The binder covers a patch on a molluscan BTB domain-containing protein where a short helix, the loop after it and a nearby strand come together. The patch mixes hydrophobic side chains with charged ones and exposed backbone. Everything said here about binding comes from computed structures and outcomes, with nothing measured.

The target sequence: MSELHKIRDGRIKLDIGGHQFTTSLTSLTRDPASMLSAMFSGRHDLKTEADGSYFIDRDGTHFRYILNYLRDGMIKEGTLPLNDNLWRELLTEAEYYQLNDLTEYLSSLLYSKSTPEGDTFV

The starting design, a 64-residue minibinder: QSIKERIRARRNFKSKQEGFDFIYELALADAEEEGDNSGRISINLFAEYFQAYVEVMRELAAEQ

Structure prediction before any mutation:
């Protein structure tokens, strides 16, 4: 039918700091206010690498959590380790990509850990 | 001047998409001035201008 429909269903290859990911245009554009949505809107002509991937110069070590958030629309229960260093690193990346709901969620996790609730009886 | 000053000078965006289109064109023009005539920009250059756009929009919203 239309070239636009085929583009939206296509596979996008990402190289995030040397880490390879493949996903759908639909997942990448789920949050219309995000940087990823603006990048992959189809309105702007961005460079690819020779292998057809888009290179983003960011730490890709934990990008799978960003991508799964976009795929699911949320952080699914039990899928995020209880690790505040991981949460800080993810918060940095969520802010970079302008994923505002994810930023708020991670901030709330970090804020609750920084509140000294165990000092009441000491 | 700075990226943010150039975005601030334009300021009256009718939609988020208009803002995104503006920063893309700004980044493309700057890349062309630096000798890149491919008609495309790096995704990292776009990201830099996108961040500047977000910062300006937040600043303008806070001024009302």
């Amino acid at each position: 039918m239309s070239e636009l429909h085929k583009i939206r269903d296509g596979r996008i290859k990402l190289d995030i700091g040397g880490h390879q990911f493949t996903t759908s245009l639909t997942s990448l554009t789920r949050d219309p206010a995000s940087m990823l949505s603006a990048m992959f809107s189809g309105r702007h002509d961005l460079k690819t690498e020779a292998d057809g991937s888009y290179f983003i110069d960011r730490d890709g070590t934990h990008f799978r959590y960003i991508l799964n958030y976009l795929r699911d629309g949320m952080i699914k229960e039990g899928t995020l380790p209880l690790n505040d260093n991981l949460w800080r690193e993810l918060l940095t990346e969520a802010e970079y990509y302008q994923l505002n709901d994810l930023t708020e969620y991670l901030s709330s996790l970090l804020y609750s850990k920084s509140t000294p609730e165990g000092d009441t009886f000491v | 001047q700075s990226i943010k000053e150039r975005i601030r000078a334009r300021r009256n965006f009718k939609s988020k998409q208009e803002g995104f289109d503006f920063i893309y064109e700004l980044a493309l023009a700057d890349a062309e001035e630096e000798g890149d005539n491919s008609g495309r920009i790096s995704i990292n250059l776009f990201a830099e201008y996108f961040q500047a756009y977000v910062e300006v929009m937040r600043e303008l919203a806070a001024e009302q």

The binder's second helix lies along target residues Ala33, Ala38 and Arg43 to Asp45. Its following loop runs beside target Asp45 to Lys47, and its third helix crosses target Met35, Met39, Ile56 and Gln98. Each mutant is built on the incumbent, the best design so far, and compared with it.

The first mutant is R40Q+I41K+F50V+V54M. Binder Arg40 and Ile41 line target Asp45 to Lys47, Ile41 through backbone hydrogen bonds, while Phe50 covers the target's short helix and Val54 meets its Gln98. The mutant is a poorer predicted binder. The pose shifts, Lys41 has no stable partner, and Val50 misses target Ser34 and Ala38. Lost backbone pairing and a smaller side chain at 50 could both contribute.

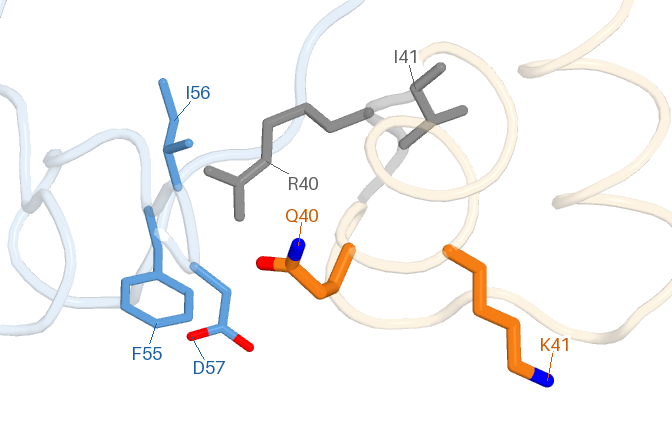
R40Q and I41K near target Phe55, Ile56 and Asp57, with the old binder overlaid on the new pose (old side chains gray, new orange, target blue). Each close-up shows one of several predicted models, with close polar atoms joined by dashes; a bond that most other predictions lack is treated as absent in the text.

Y24H+R40S+A47V+F50Y changes binder Arg40 and Phe50 again, along with Tyr24, which hydrogen-bonds to the target's Asp45 backbone, and Ala47, which touches its Met35. The modelled interface deteriorates. Tyr50 and Ser40 find hydrogen bonds, but His24 keeps only target His44. New polar contacts apparently fail to repay what is lost along the target loop.

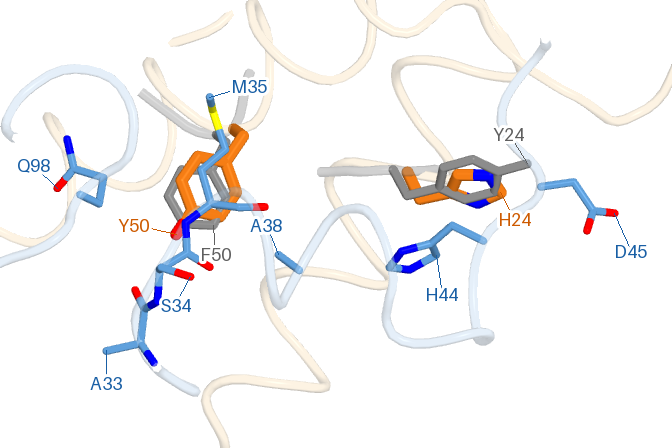
F50Y and Y24H with target Met35, Ala38, His44 and Asp45.

F20S+I43Q+N44W+F46S replaces binder Phe20 and Phe46, both against target Ala38; Ile43, nestled among target Met39, Phe40, Leu46, Tyr54 and Ile56; and Asn44, bonded to the target strand's backbone. The predicted loss is large, and the binder cannot be placed reliably. Stripping so much hydrophobic surface is the likely cause.

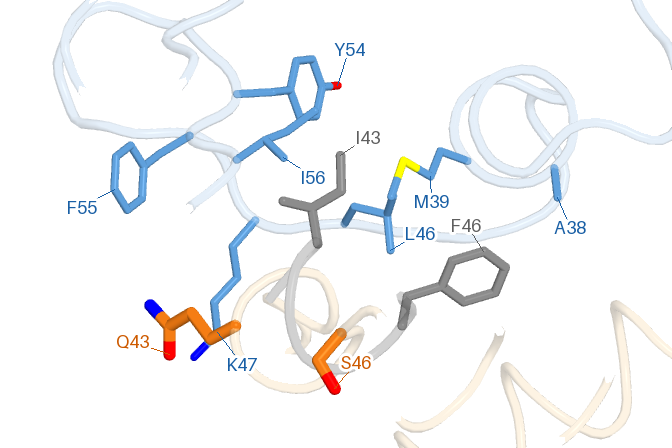
I43Q and F46S overlaid on the earlier pose, with target Ala38, Met39, Leu46 and Ile56.

In Q17M+S38T+S42Y+R58A, binder Gln17 starts against target Arg43, the two serines graze target Lys47, and Arg58 brushes target Gln98. The set is predicted to be strongly deleterious. Tyr42 reaches target Leu46, the pose moves, and the salt bridge from binder Asp36 to target Lys47 disappears. A bulky ring at 42 may crowd the paired loops.

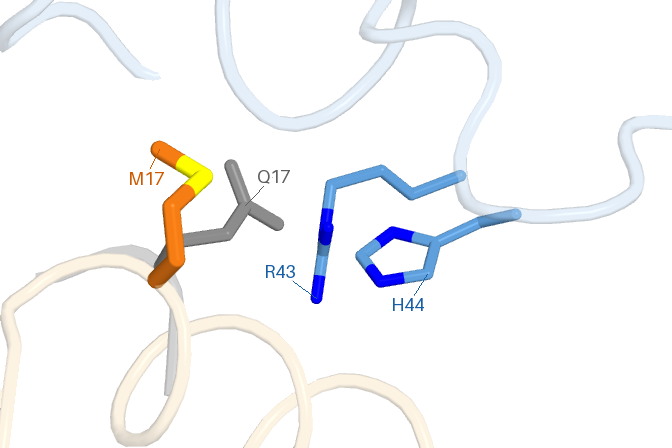
Q17M beside target Arg43 and His44.

Y24L+A47L puts leucine in place of the binder tyrosine on target His44 and Asp45 and the alanine on target Met35. This is predicted to be damaging. Leu24 cannot hydrogen-bond to the target's Asp45 backbone, and Leu47 finds no new partner. Binder Ile43 also loses target Phe40 and Ile56, perhaps because Leu47 props the helix away.

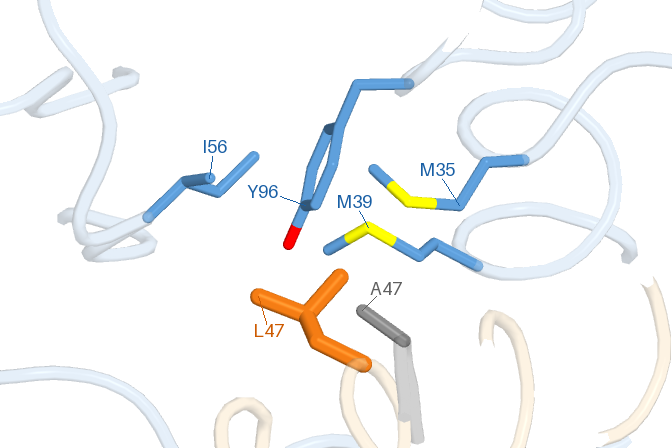
A47L among target Met35, Met39, Ile56 and Tyr96.

A47Y+Q51Y alters two binder residues facing target Met35, of which Gln51 also bonds to the target's Tyr96 backbone. The result is probably a predicted loss. Tyr47 reaches target Tyr96, but Tyr51 makes no lasting contact, so the added packing may not cover the missing hydrogen bond.

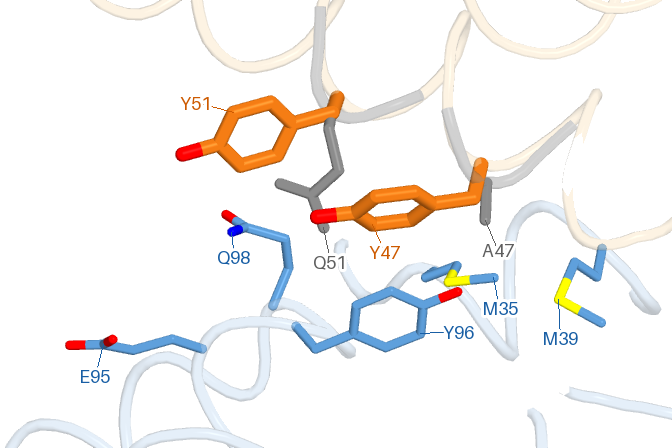
A47Y and Q51Y with target Met35, Tyr96 and Gln98.

I41V+N44D changes binder Ile41, which touches target Leu46 and pairs with the backbone on either side, and Asn44, bonded to the backbone of target Phe55 and Asp57. The modelled interface improves, and this mutant becomes the incumbent. Val41 keeps the pairing, as suits a β-branched residue that favors an extended chain, and binder Gln17 gains a hydrogen bond to target Ser41. Asp44 only skims target Asp57, however. The contacts do not readily explain the gain, and neither mutation can be credited alone.

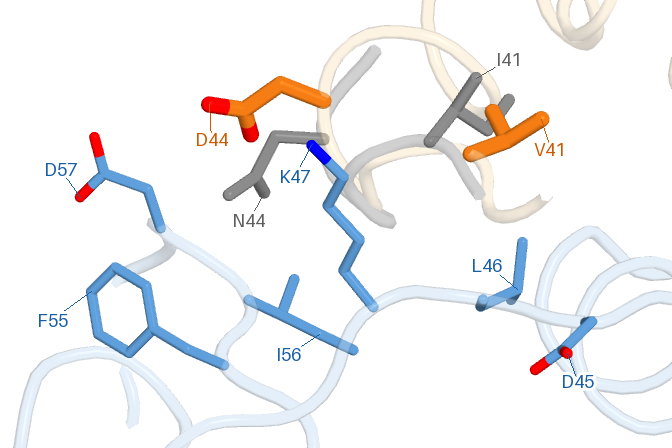
I41V and N44D beside target Asp45 to Lys47 and Phe55 to Asp57.

Y24V+D36L+R40E+V54F replaces binder Tyr24 and Arg40 along the target loop, Asp36 in its salt bridge with target Lys47, and Val54 beside target Gln98. It is a much poorer predicted binder. Phe54 adds target Met35, but the salt bridge goes, Glu40 scarcely engages, and neither Val24 nor Val41 bonds to target Asp45. Weakening several holds on one loop probably outweighs the extra packing.

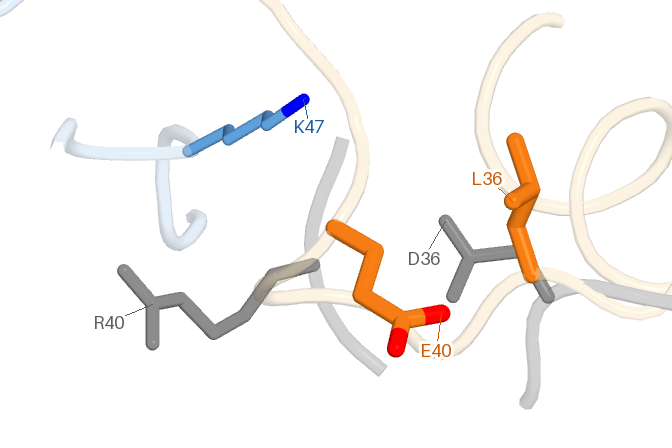
R40E and D36L near target Lys47, with the old binder overlaid on the new pose.

Next comes F20M+R40D+I43D+Q51F. Binder Phe20 rests on target Ala33 and Ala38, Arg40 on the target loop, Ile43 in the hydrophobic pocket, and Gln51 bonds to target Tyr96 and Gln98. The modelled interface deteriorates sharply. Asp43 keeps the isoleucine's neighbors, but burying a carboxylate among them should be costly. Asp40 retains only target Lys47, and Phe51 gives up the hydrogen bonds.

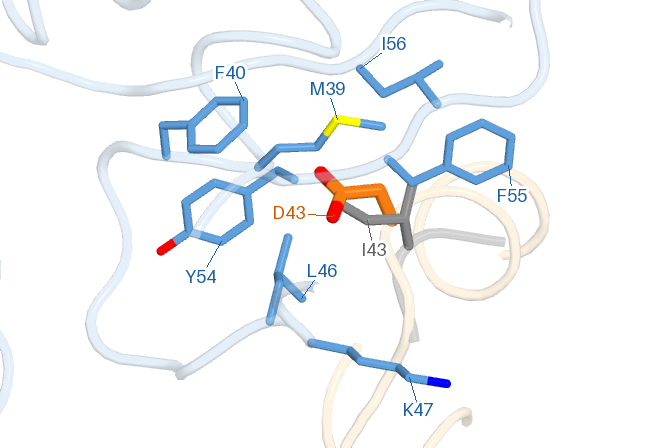
I43D amid target Met39, Leu46, Tyr54 and Ile56.

V41Q+I43V+D44N+V54L changes the binder's backbone-paired valine, its pocket isoleucine, the aspartate near target Asp57 and the valine at target Gln98. A large predicted loss follows. Asn44 bonds to the target's Asp57 backbone, but Gln41 disengages and Val43 no longer reaches target Tyr54 or Ile56. An underfilled pocket and an unpaired loop are plausible causes.

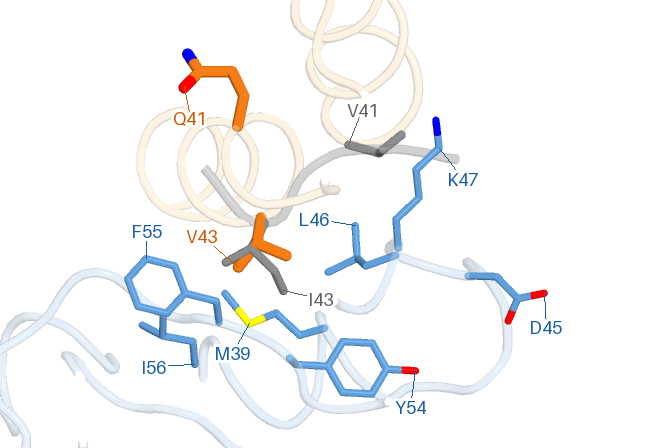
I43V and V41Q with target Asp45 to Lys47, Tyr54 and Ile56.

Y24W+V41E+S42W+I43L covers binder Tyr24, Val41 and Ser42, all along target His44 to Lys47, and the pocket residue Ile43. The combination is predicted to be very damaging. Trp24 bonds to target His44 instead of Asp45, Glu41 loses the pairing, Trp42 leans on target Leu46, and Leu43 touches only target Met39. The altered loop may be pulling the leucine out of the pocket.

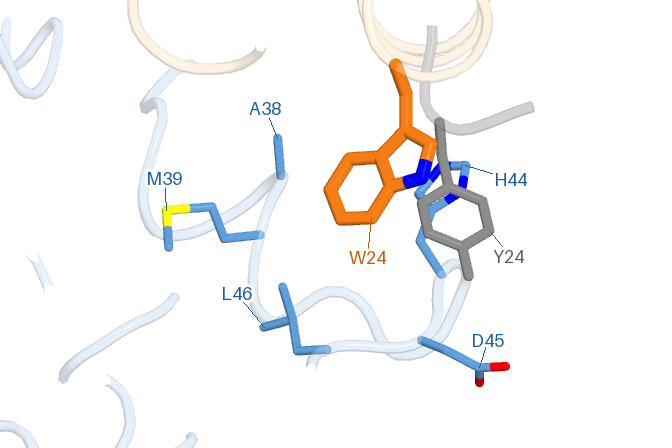
Y24W with target Met39, His44, Asp45 and Leu46.

In D21Y+Y24F+R40N+V41F, binder Asp21 starts out hydrogen-bonded to target His44, while the other three all contact target Asp45. This is a far poorer predicted binder. Asn40 keeps the arginine's neighbors, but Tyr21 finds no partner, Phe24 lacks the bonding hydroxyl, and Phe41 pairs only with target Lys47. Aromatic bulk seems a poor substitute for these hydrogen bonds.

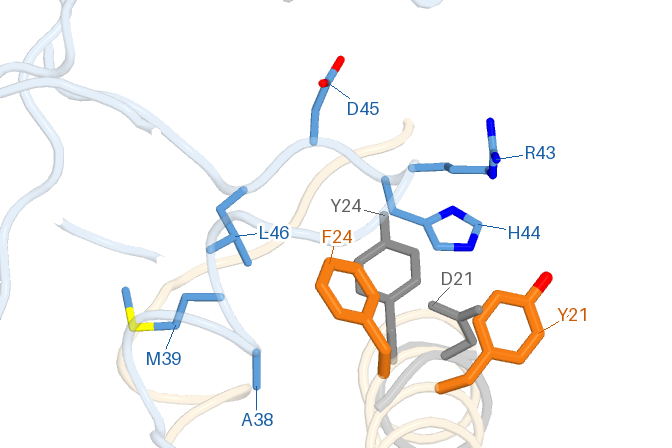
Y24F and D21Y beside target Arg43 to Leu46.

Q1M+F20Y+E25D+I43L combines two binder positions lacking stable target contacts, Gln1 and Glu25, with Phe20 on target Ala33 and Ala38 and Ile43 in the pocket. It is predicted to be beneficial and takes over as incumbent. Tyr20 stays on target Ala38 and adds a hydrogen bond to the target's Pro32 backbone. Leu43 now touches target Met39, Phe40, Leu46, Tyr54 and Ile56, suggesting that its earlier poor fit came from the accompanying mutations. Either interface change could explain the gain; Met1 and Asp25 remain uninvolved.

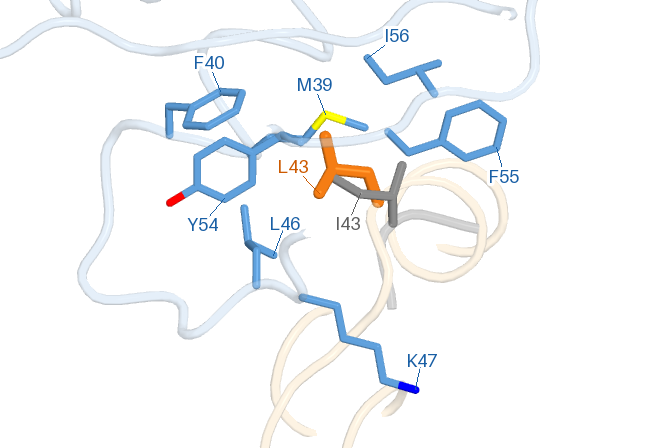
I43L among target Met39, Phe40, Leu46, Tyr54 and Ile56.

Y20W+D44H+F50V+V54T replaces that new tyrosine, binder Asp44, now bonded to the target's Asp57 backbone, and Phe50 and Val54, both at target Gln98. The set is predicted to be highly deleterious. The new histidine pairs with the target's Phe55 backbone and Thr54 bonds to its Gln98, but Trp20 drops the bond to target Pro32 and Val50 keeps only target Met35. Those losses around the short helix probably dominate.

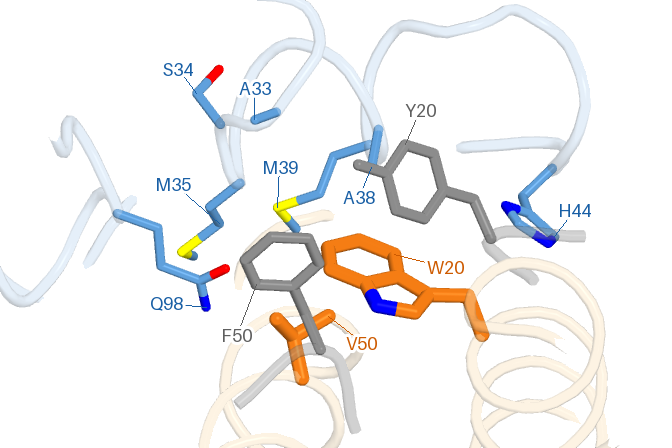
Y20W and F50V with target Ser34, Met35, Ala38, Met39 and Gln98.

Y20N+G39N+R40L+S42W changes binder Tyr20, on target Pro32 and Ala38, and three binder loop residues beside target Asp45 to Lys47, of which Gly39 and Ser42 make only glancing contact. The predicted loss is severe. The pose shifts: Asn20 still bonds to target Pro32 but leaves Ala38, Leu40 moves to target Phe55, and Trp42 lies against target Met39 and His44. Again, bulk at 42 may displace the loop.

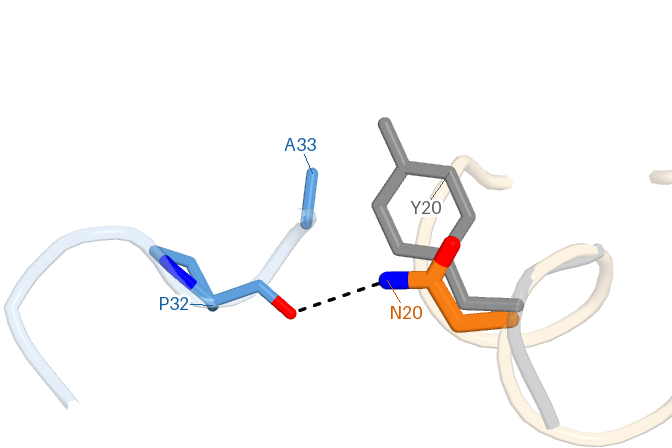
Y20N near target Pro32 and Ala33, with the old binder overlaid on the new pose.

D44W+F50K removes binder Asp44, bonded to target Asp57's backbone yet close to its like charge, and Phe50, spread over target Ser34, Met35, Ala38 and Gln98. The modelled interface deteriorates greatly. Trp44 engages target Phe55 and Lys50 bonds to the target's Tyr96 backbone, but binder Tyr20 loses its bond to target Pro32. A charged, flexible chain probably replaces the ring poorly, though the tryptophan may share the blame.

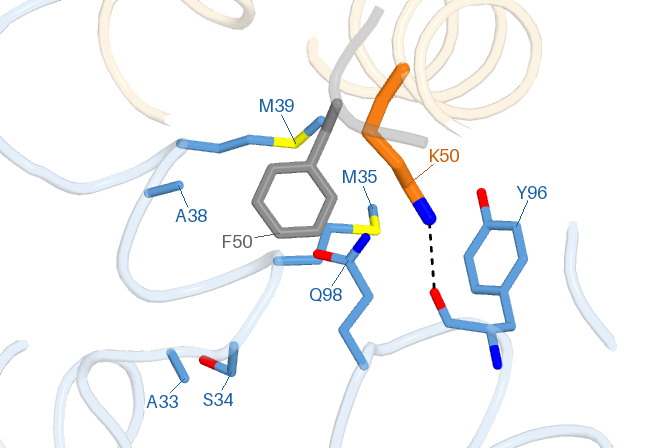
F50K with target Met35, Ala38, Met39, Tyr96 and Gln98.

The best design overall carries I41V+N44D and Q1M+F20Y+E25D+I43L. It is a far better predicted binder than the start, with a confidently modelled interface.

Its sequence: MSIKERIRARRNFKSKQEGYDFIYDLALADAEEEGDNSGRVSLDLFAEYFQAYVEVMRELAAEQ

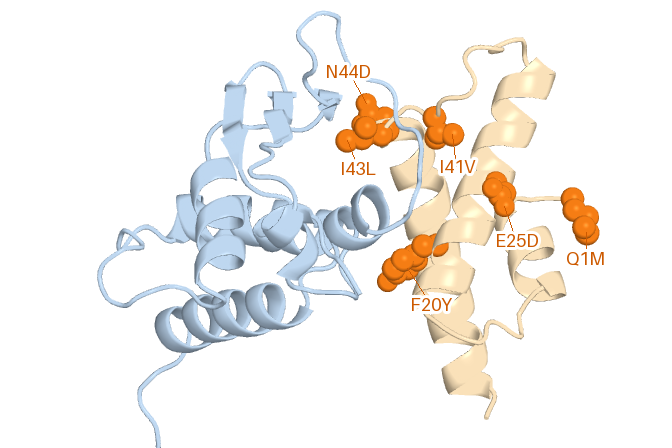
The final complex, target pale blue and binder pale orange, with side chains that differ from the start as orange spheres.

The predictions favor a hydrophobic center edged with hydrogen bonds to the target's backbone, though every mutation was judged in combination. Binder position 43 suits leucine or isoleucine, filling the pocket between target Met39, Leu46 and Ile56. Phenylalanines at 46 and 50 cover the target's short helix, with a small alanine at 47. Tyrosines at 20 and 24 combine packing with bonds to the backbone of target Pro32 and Asp45.

Along the target loop, the models prefer a β-branched residue at binder position 41 with its backbone pairing intact, arginine at 40, and aspartates at 21 and 36 for target His44 and Lys47. Glutamine at 51 supplies hydrogen bonds to target Tyr96 and Gln98. They disfavor polar or undersized residues at 43, large rings at 42 or 44, and the replacements tried for Tyr24 and Phe50, even when these bring new contacts.